Mutations in a minibinder against the SUKH-4 immunity protein

The target is the SUKH-4 immunity protein of Actinocatenispora thailandica, possibly a single domain of it.

Target sequence: MFLANEGLPEQDLLVEYCDWQNVSSIDIGSNSFLSIGNAGDEILGIDTTTARVVAISRIDADIAYIASSVITFAALLEAFTRRYPFLPDKSGPDGFVHAADEFKSELQRIDASALSEDPGFWNDLLMDISIGDYCE

Starting minibinder: MSEEEIEKLKEEEYKEFEEIFKEKKNPEILIELVKLFLKKLQEAKSEGKVNILEAFSDAIIELVKKLKENQ

A model of the two together, with the target as the first chain:
Amino acid sequence: MFLANEGLPEQDLLVEYCDWQNVSSIDIGSNSFLSIGNAGDEILGIDTTTARVVAISRIDADIAYIASSVITFAALLEAFTRRYPFLPDKSGPDGFVHAADEFKSELQRIDASALSEDPGFWNDLLMDISIGDYCE
Amino acid sequence: MSEEEIEKLKEEEYKEFEEIFKEKKNPEILIELVKLFLKKLQEAKSEGKVNILEAFSDAIIELVKKLKENQ
């Protein structure tokens, strides 16, 4: 059996990690974060005080919630990876909406706060799934 | 292992980490966990098998083992 994702595993669709030796600190105001990679064009960070996983804007340093902890973050990403590609279970646009709704339910079970921001990291992803952007 | 057995094992690993993290809340513990996690991910990617939760579980097991040996 041939592995389908040469150099592009499913987690690379959402995040890219830096080399473990290059984990670094950044300070924003009175808060300190570990920079561990990228979430799209934003910095994937971990708040060193709360252990929350966040996306940090490179433009204005705005902080967007991703997960309540690193463990929770890993579980949320694993849920995405297990479900990808998000295929409709019926023809028509409602099939993608259903796939997104099932993923939404799982996200909320893993992290009750995952959908607390709208727009937000997971809510934006759910919208993209619901219109068929993650079906390949 | 069945999917139920895998899910149960992951649950036990999460509980153990949560207890240690609540008790210590030390930035150095978090930094080490993050470095171990990324190292395990890097090793898994080089072997052509990437499972985020498995990499994280391996990192937690190694971290918990180190913390228990130092106490």
């Amino acid at each position: 059996m041939f592995l389908a994702n040469e150099g592009l595993p499913e987690q690379d669709l959402l995040v890219e990690y830096c080399d473990w030796q290059n984990v670094s600190s950044i300070d924003i105001g009175s808060n300190s974060f570990l920079s561990i990679g990228n979430a799209g064009d934003e910095i994937l960070g971990i708040d060193t005080t709360t252990a929350r996983v966040v996306a940090i804007s490179r433009i204005d340093a705005d902080i967007a919630y991703i997960a309540s902890s690193v463990i929770t973050f890993a579980a949320l990403l694993e849920a995405f990876t297990r479900r990808y590609p998000f295929l409709p279970d019926k023809s028509g646009p409602d099939g993608f909406v259903h796939a997104a709704d099932e993923f939404k339910s799982e996200l909320q079970r893993i992290d009750a706060s995952a959908l607390s921001e709208d727009p937000g990291f997971w809510n934006d992803l759910l919208m993209d799934i619901s219109i068929g952007d993650y079906c390949e | 292992m069945s999917e139920e057995e895998i899910e149960k094992l992951k649950e036990e690993e999460y509980k153990e980490f949560e207890e240690i993290f609540k008790e210590k809340k030390n930035p150095e513990i978090l930094i080490e966990l993050v470095k171990l996690f990324l190292k395990k991910l890097q090793e898994a990617k080089s072997e052509g098998k990437v499972n985020i939760l498995e990499a994280f579980s391996d990192a937690i097991i190694e971290l918990v083992k180190k913390l228990k040996e130092n106490q």

Every structure and binding effect described here is a computational prediction, not a measurement.

The first mutant is V64A, which shortens a hydrophobic side chain in the binder's third helix. The starting design has no reliable docked position, so no contacts can be assigned to Val64. Predicted affinity is essentially unchanged. The alanine version does not settle on the target either, and the starting design remains the parent.

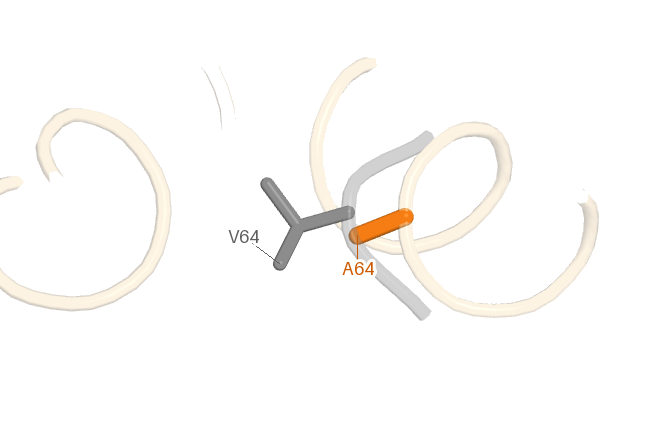
V64A, with the old side chain in gray and the new one in orange; target residues, blue in these close-ups, are too distant to appear here. Each close-up shows one of several predicted models, with close polar atoms joined by dashes; only those that persist from model to model count as bonds in the text.

Y14M swaps an aromatic residue of the first helix, with no known partner, for flexible methionine. The mutant ranks level with the parent. Its placement is still uncertain, so the result says little about which side chain this position prefers.

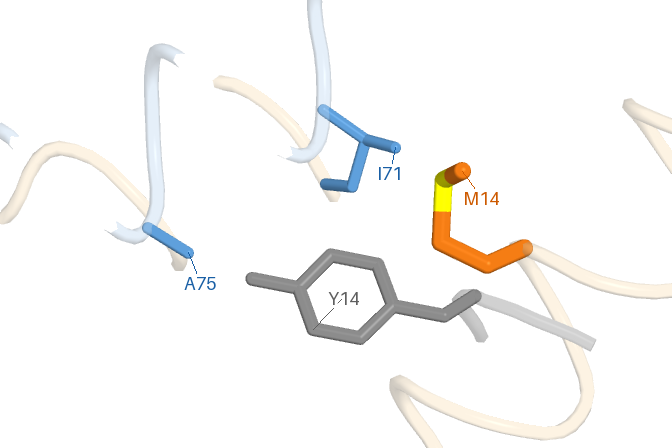
Y14M with the target's Ile71 and Ala75.

In the second helix, K35H replaces a long, positively charged lysine, also without assignable contacts, with a shorter and mostly neutral ring. Computed binding stays where it was, and no dependable complex emerges.

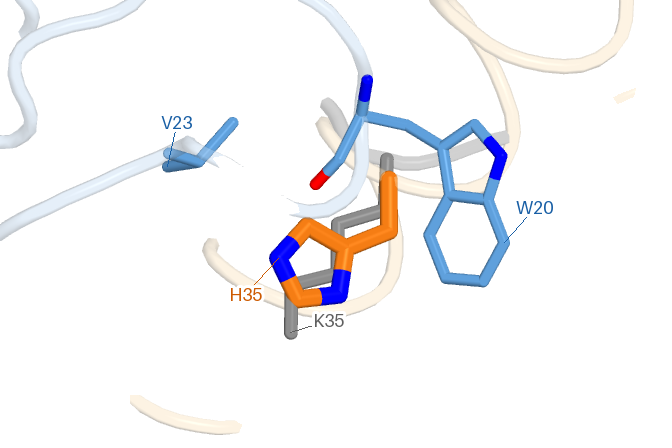
K35H with the target's Trp20 and Val23.

F17Y + K24R makes two conservative mutations in the first helix, adding a hydroxyl to Phe17 and exchanging Lys24 for another positive residue. Neither original has a defined partner. The pair performs about like the parent in silico and leaves the binding mode unresolved.

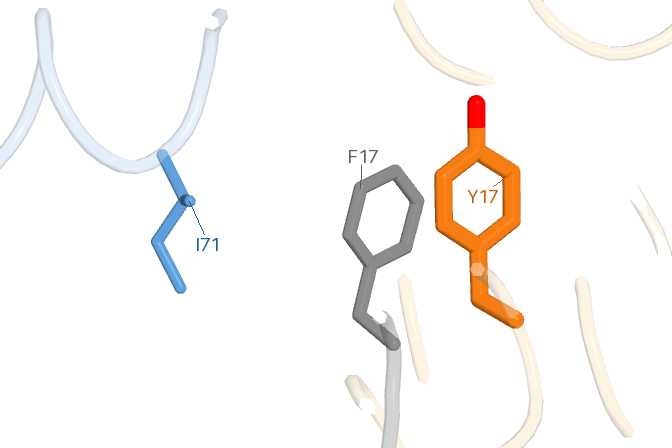
F17Y with the target's Ile71.

Y14Q puts a polar amide in place of the binder's Tyr14, whose contacts remain unknown. Predicted affinity hardly moves. Like methionine, glutamine here does not give the binder a definite place on the target.

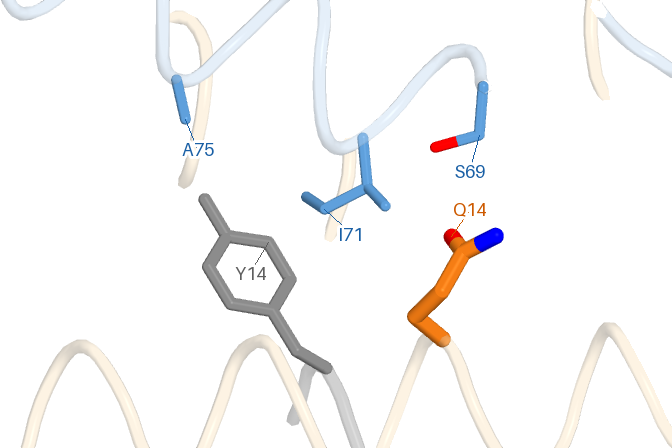
Y14Q with the target's Ser69, Ile71 and Ala75.

F17E + K39F trades an aromatic ring for a charge in the first helix and a charge for an aromatic ring in the second, again at positions with no established contacts. The ranking is much the same. Even these sharp changes in chemistry leave the docking uncertain.

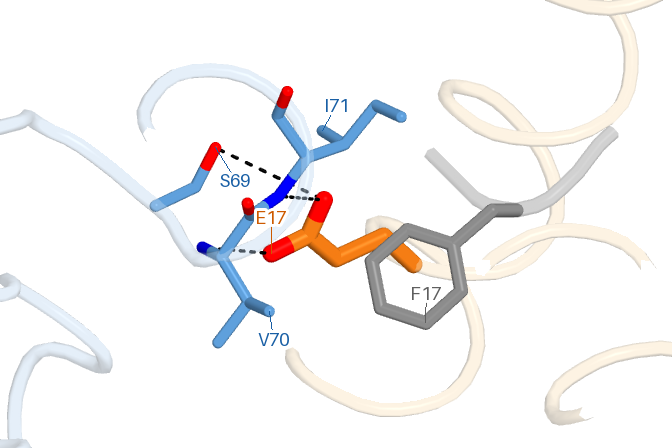
F17E with the target's Ser69, Val70 and Ile71.

N51D + E62D places aspartate in the loop before the third helix and within that helix. What the binder's Asn51 and Glu62 touch cannot be said. This mutant is neither a better nor a poorer predicted binder, and it too lacks a trustworthy pose. None of the mutations so far is kept.

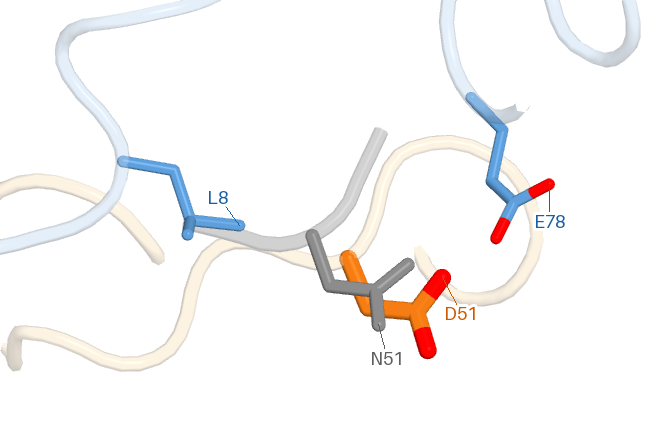
N51D with the target's Leu8 and Glu78.

I31K turns a branched hydrophobic residue of the second helix, with no assigned contacts, into lysine. Predicted affinity is higher, and the mutant becomes the parent. The binder now takes up a well-defined position, with Lys31 lying against the target's Val23 and Leu34. No salt bridge is seen for it. A plausible reading is that the site suits a residue whose hydrocarbon stem can cover nonpolar groups while its charged tip stays in water, though the contacts do not show why isoleucine serves less well.

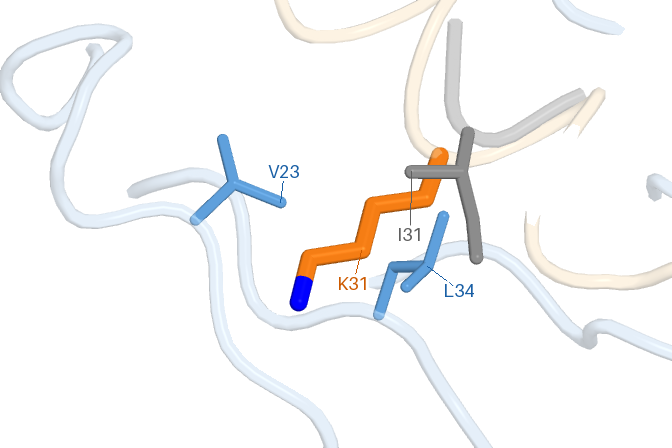
I31K with the target's Val23 and Leu34.

L38F enlarges Leu38, a second-helix residue that rests against the target's Tyr17 and Trp20. Computed binding goes down sharply. The mutant no longer docks reliably, and the mutation is dropped. An aromatic ring might seem a natural partner for two aromatic residues, but phenylalanine is bigger and more rigid than leucine and probably does not fit the space beside them.

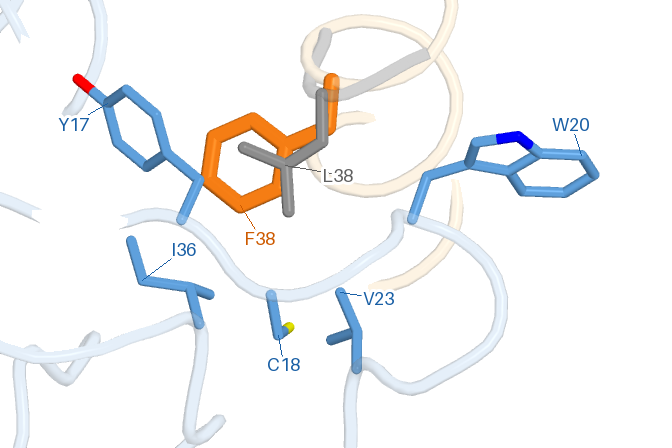
L38F with the target's Tyr17, Cys18, Trp20, Val23 and Ile36.

Two turns earlier in the same helix, L30Y alters a leucine in contact with the target's Leu34 and Ala51. The mutant underperforms in silico and is set aside. Here too the defined pose is lost. The likely cause is that a long ring ending in a hydroxyl is hard to accommodate on a nonpolar patch that leucine already covers.

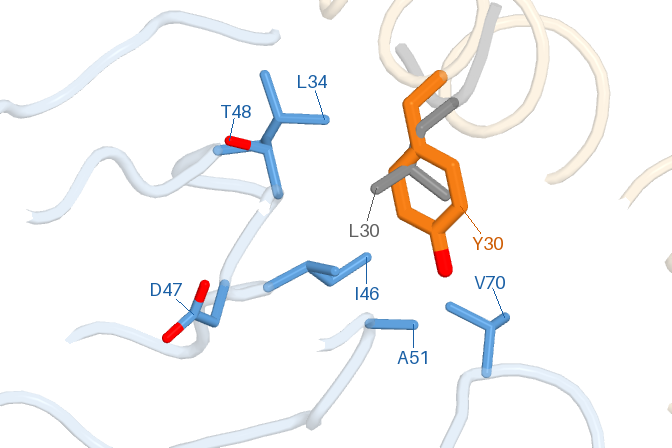
L30Y with the target's Leu34, Ile46, Asp47, Thr48, Ala51 and Val70.

K45H lies toward the far end of the second helix, where Lys45 only grazes the target's Pro9 and Asp12. The mutant ranks about the same as the parent, which is retained. His45 does lean on the target's Leu8, but swapping one contact for another at what seems to be the rim of the interface apparently counts for little.

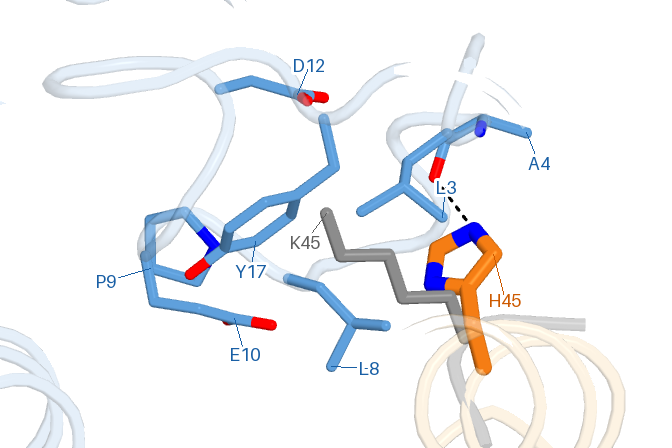
K45H with nearby target residues including Leu8, Pro9, Asp12 and Tyr17.

E47T removes a negative charge at the end of the second helix, where Glu47 has no consistent contact with the target. Predicted affinity shows no real change, so Glu47 stays. Threonine does not engage the target either, as expected of a position facing solvent.

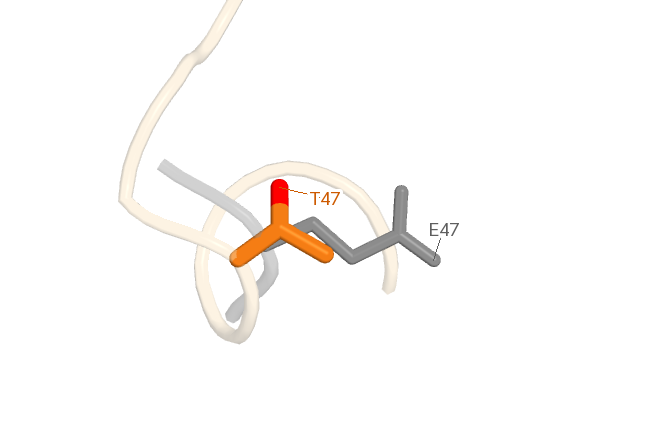
E47T, with no target residue near enough to draw.

G48L + N51Y puts two large side chains into the loop between the second and third helices. Gly48 just brushes the target's Glu6, and Asn51 makes no lasting contact. The result is a poorer predicted binder, and the parent stands. The docking becomes uncertain again. Glycine and asparagine both tolerate backbone angles that most residues avoid, so the loop may be strained, or the added bulk may obstruct the target. The two mutations cannot be judged separately.

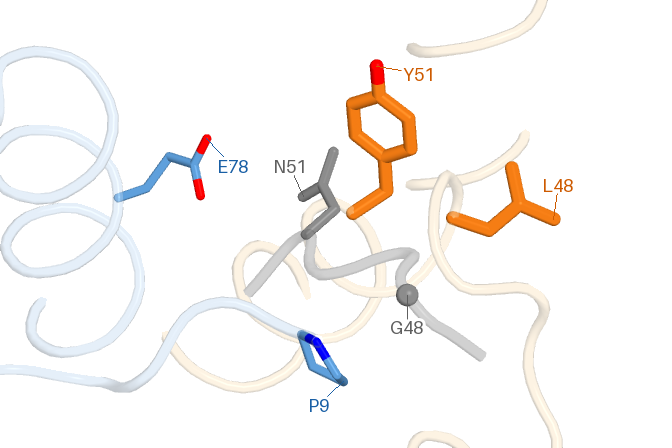
G48L + N51Y laid onto the parent's pose, with the target's Pro9 and Glu78.

F37Y adds a hydroxyl to Phe37, a second-helix residue that sits against the target's Val70. This mutant outperforms the parent in silico and replaces it. Tyr37 packs against the target's Tyr17 and hydrogen-bonds to it, while the binder's Ile52 gains contact with the target's Glu78. The gain may come from keeping an aromatic ring while giving its tip a polar partner, or from a small shift in how the binder sits.

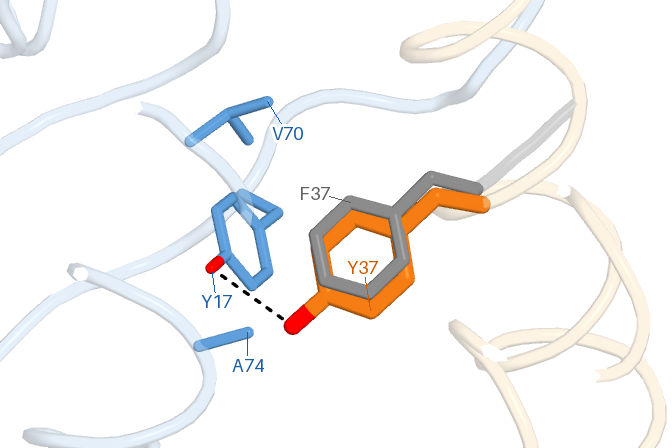
F37Y with the target's Tyr17, Val70 and Ala74.

E47R + L63Q reverses the charge at position 47 and makes a third-helix leucine polar. Neither Glu47 nor Leu63 touches the target consistently. Computed binding goes up, and both mutations are carried forward. The new side chains also stay clear of the target, but elsewhere the binder's Tyr14 picks up the target's Ser69, and its Leu30 packs against the target's Ala51. The effect is presumably indirect, through overall charge or the set of the helices. Local contacts do not explain it, and neither mutation can be credited alone.

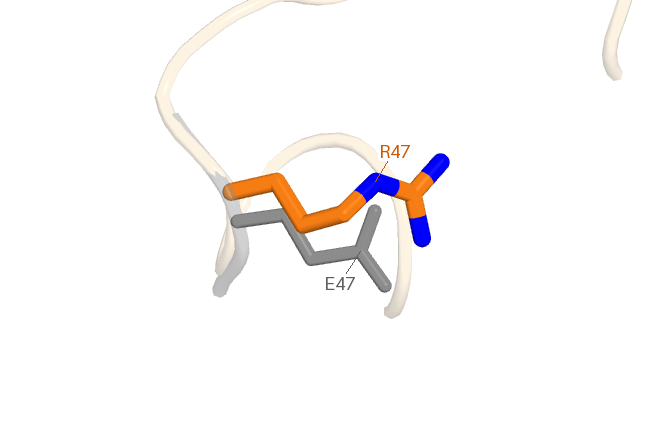
E47R, with no target residue within drawing range.

L41I changes only the branching of a second-helix residue that packs against the target's Tyr17. The ranking is nearly unchanged, and leucine is kept. Ile41 makes only glancing contact with Tyr17, while the binder's Phe56 gains contact with the target's Ala74. The small loss and gain may cancel, or the position may simply accept either shape.

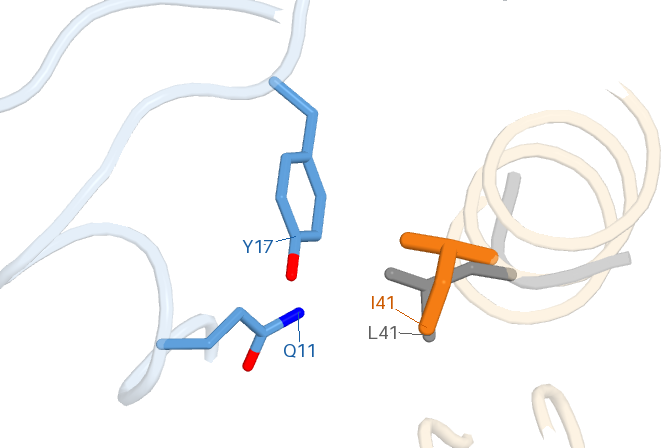
L41I with the target's Gln11 and Tyr17.

E3H + Y37F replaces Glu3, which lies at the start of the first helix with no steady partner, and removes the hydroxyl from Tyr37, which packs against and hydrogen-bonds to the target's Tyr17. The mutant ranks higher and becomes the parent. His3 rests against the target's Arg82, and Phe37 keeps the packing on Tyr17 without the hydrogen bond. More of the first helix engages: Glu4 meets the target's Arg109, and Glu7 meets its Ala75, although Glu7 also comes near the like-charged Glu106. In the third helix, Leu53 loses the target's Glu78 and Phe56 loses its Ile71.

Since tyrosine was favored at position 37 earlier, it is tempting to credit the histidine, whose ring can lie against an arginine. No mutant tests E3H alone, however, so the firm conclusion is only that the Tyr37 hydrogen bond is dispensable in this combination.

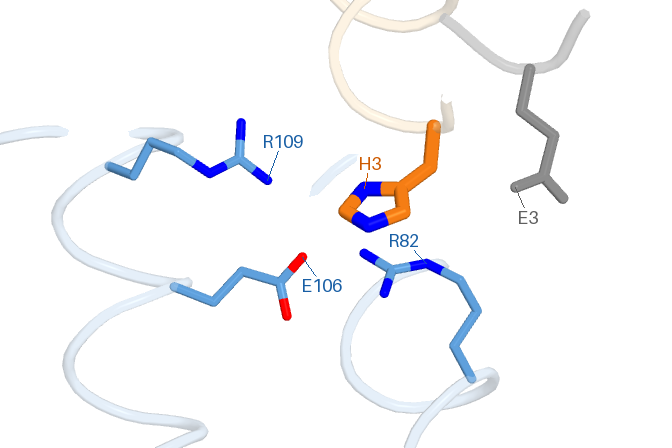
E3H, with the old binder laid onto the new pose, beside the target's Arg82, Glu106 and Arg109.

P27E + K66E introduces two glutamates. Pro27, at the start of the second helix, packs against the target's Thr48, and Lys66 in the third helix has no stable target contact. Predicted affinity is much lower, and neither mutation is kept. Glu27 still touches Thr48 and adds hydrogen bonds to the target's Ser25 and Ser32, and the binder's Phe56 regains Ile71. But the first helix loses the packing of His3, Glu4 and Glu7 on the target's Arg82, Arg109 and Ala75. Removing a rigid proline may change how the helices sit, and added negative charge may be unwelcome on an acidic target. Whichever mutation is responsible, the new hydrogen bonds do not make up for the loss.

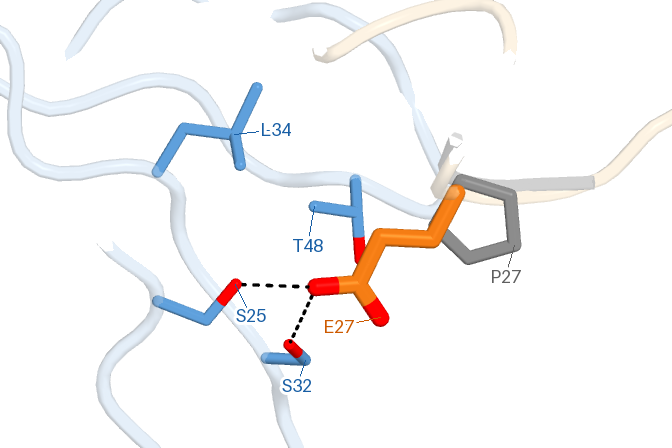
P27E with the target's Ser25, Ser32, Leu34 and Thr48.

The best design overall is the parent produced by E3H + Y37F. It differs from the start by E3H + I31K + E47R + L63Q, with position 37 back at phenylalanine. It ranks far higher than the starting design, and its interface is predicted with confidence.

Final minibinder: MSHEEIEKLKEEEYKEFEEIFKEKKNPEILKELVKLFLKKLQEAKSRGKVNILEAFSDAIIEQVKKLKENQ

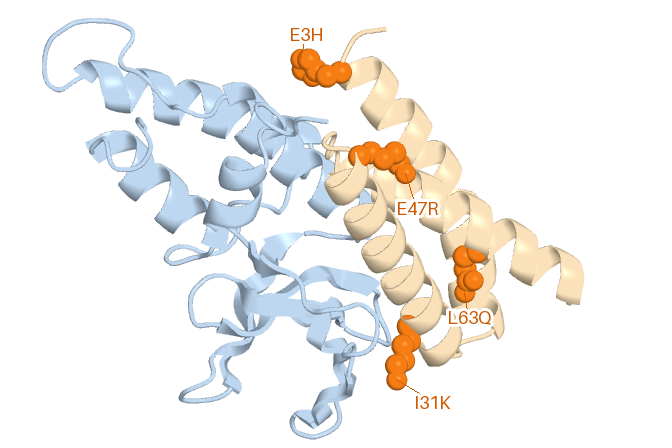
The final complex, with the target in pale blue, the binder in pale orange and the side chains that differ from the start as orange spheres.

The predictions favor a binder whose second helix covers the target's nonpolar surface with closely fitting side chains. The binder's Leu30 sits on Leu34, Ile46 and Ala51, its Val34 on Val23 and Ile36, and its Leu38 on Tyr17 and Trp20. Positions 30 and 38 favor leucine over the aromatic residues tried. The target's Tyr17 also takes an aromatic ring from position 37, phenylalanine or tyrosine depending on context, and an aliphatic residue from position 41. The binder's Lys31, Lys35 and Lys39 line the patch formed by the target's Trp20, Val23 and Leu34, and lysine at 31 is the single mutation that first yields a defined complex.

The other two helices are modelled against the target's helical face. The binder's hydrophobic Ile52, Leu53, Phe56 and Ile60 cover the target's Val70, Ile71, Ala74 and Ala75, joined by its Tyr14 and Lys10, while its Glu11 hydrogen-bonds to the target's Thr72. The target's Arg82 and Arg109 are met by His3 and by salt bridges from Glu4 and Glu7, which suggests keeping acidic residues at 4 and 7. Most of these roles rest on the modelled structure alone, since mutations made before the binder had a defined pose say little about them.

The predictions argue against aromatic bulk at binder positions 30 and 38, large residues at loop positions 48 and 51 together, and glutamates at 27 and 66 together. They favor keeping the snug hydrophobic packing of the second helix and the first helix's hold on the target's arginines over adding hydrogen bonds at the edge.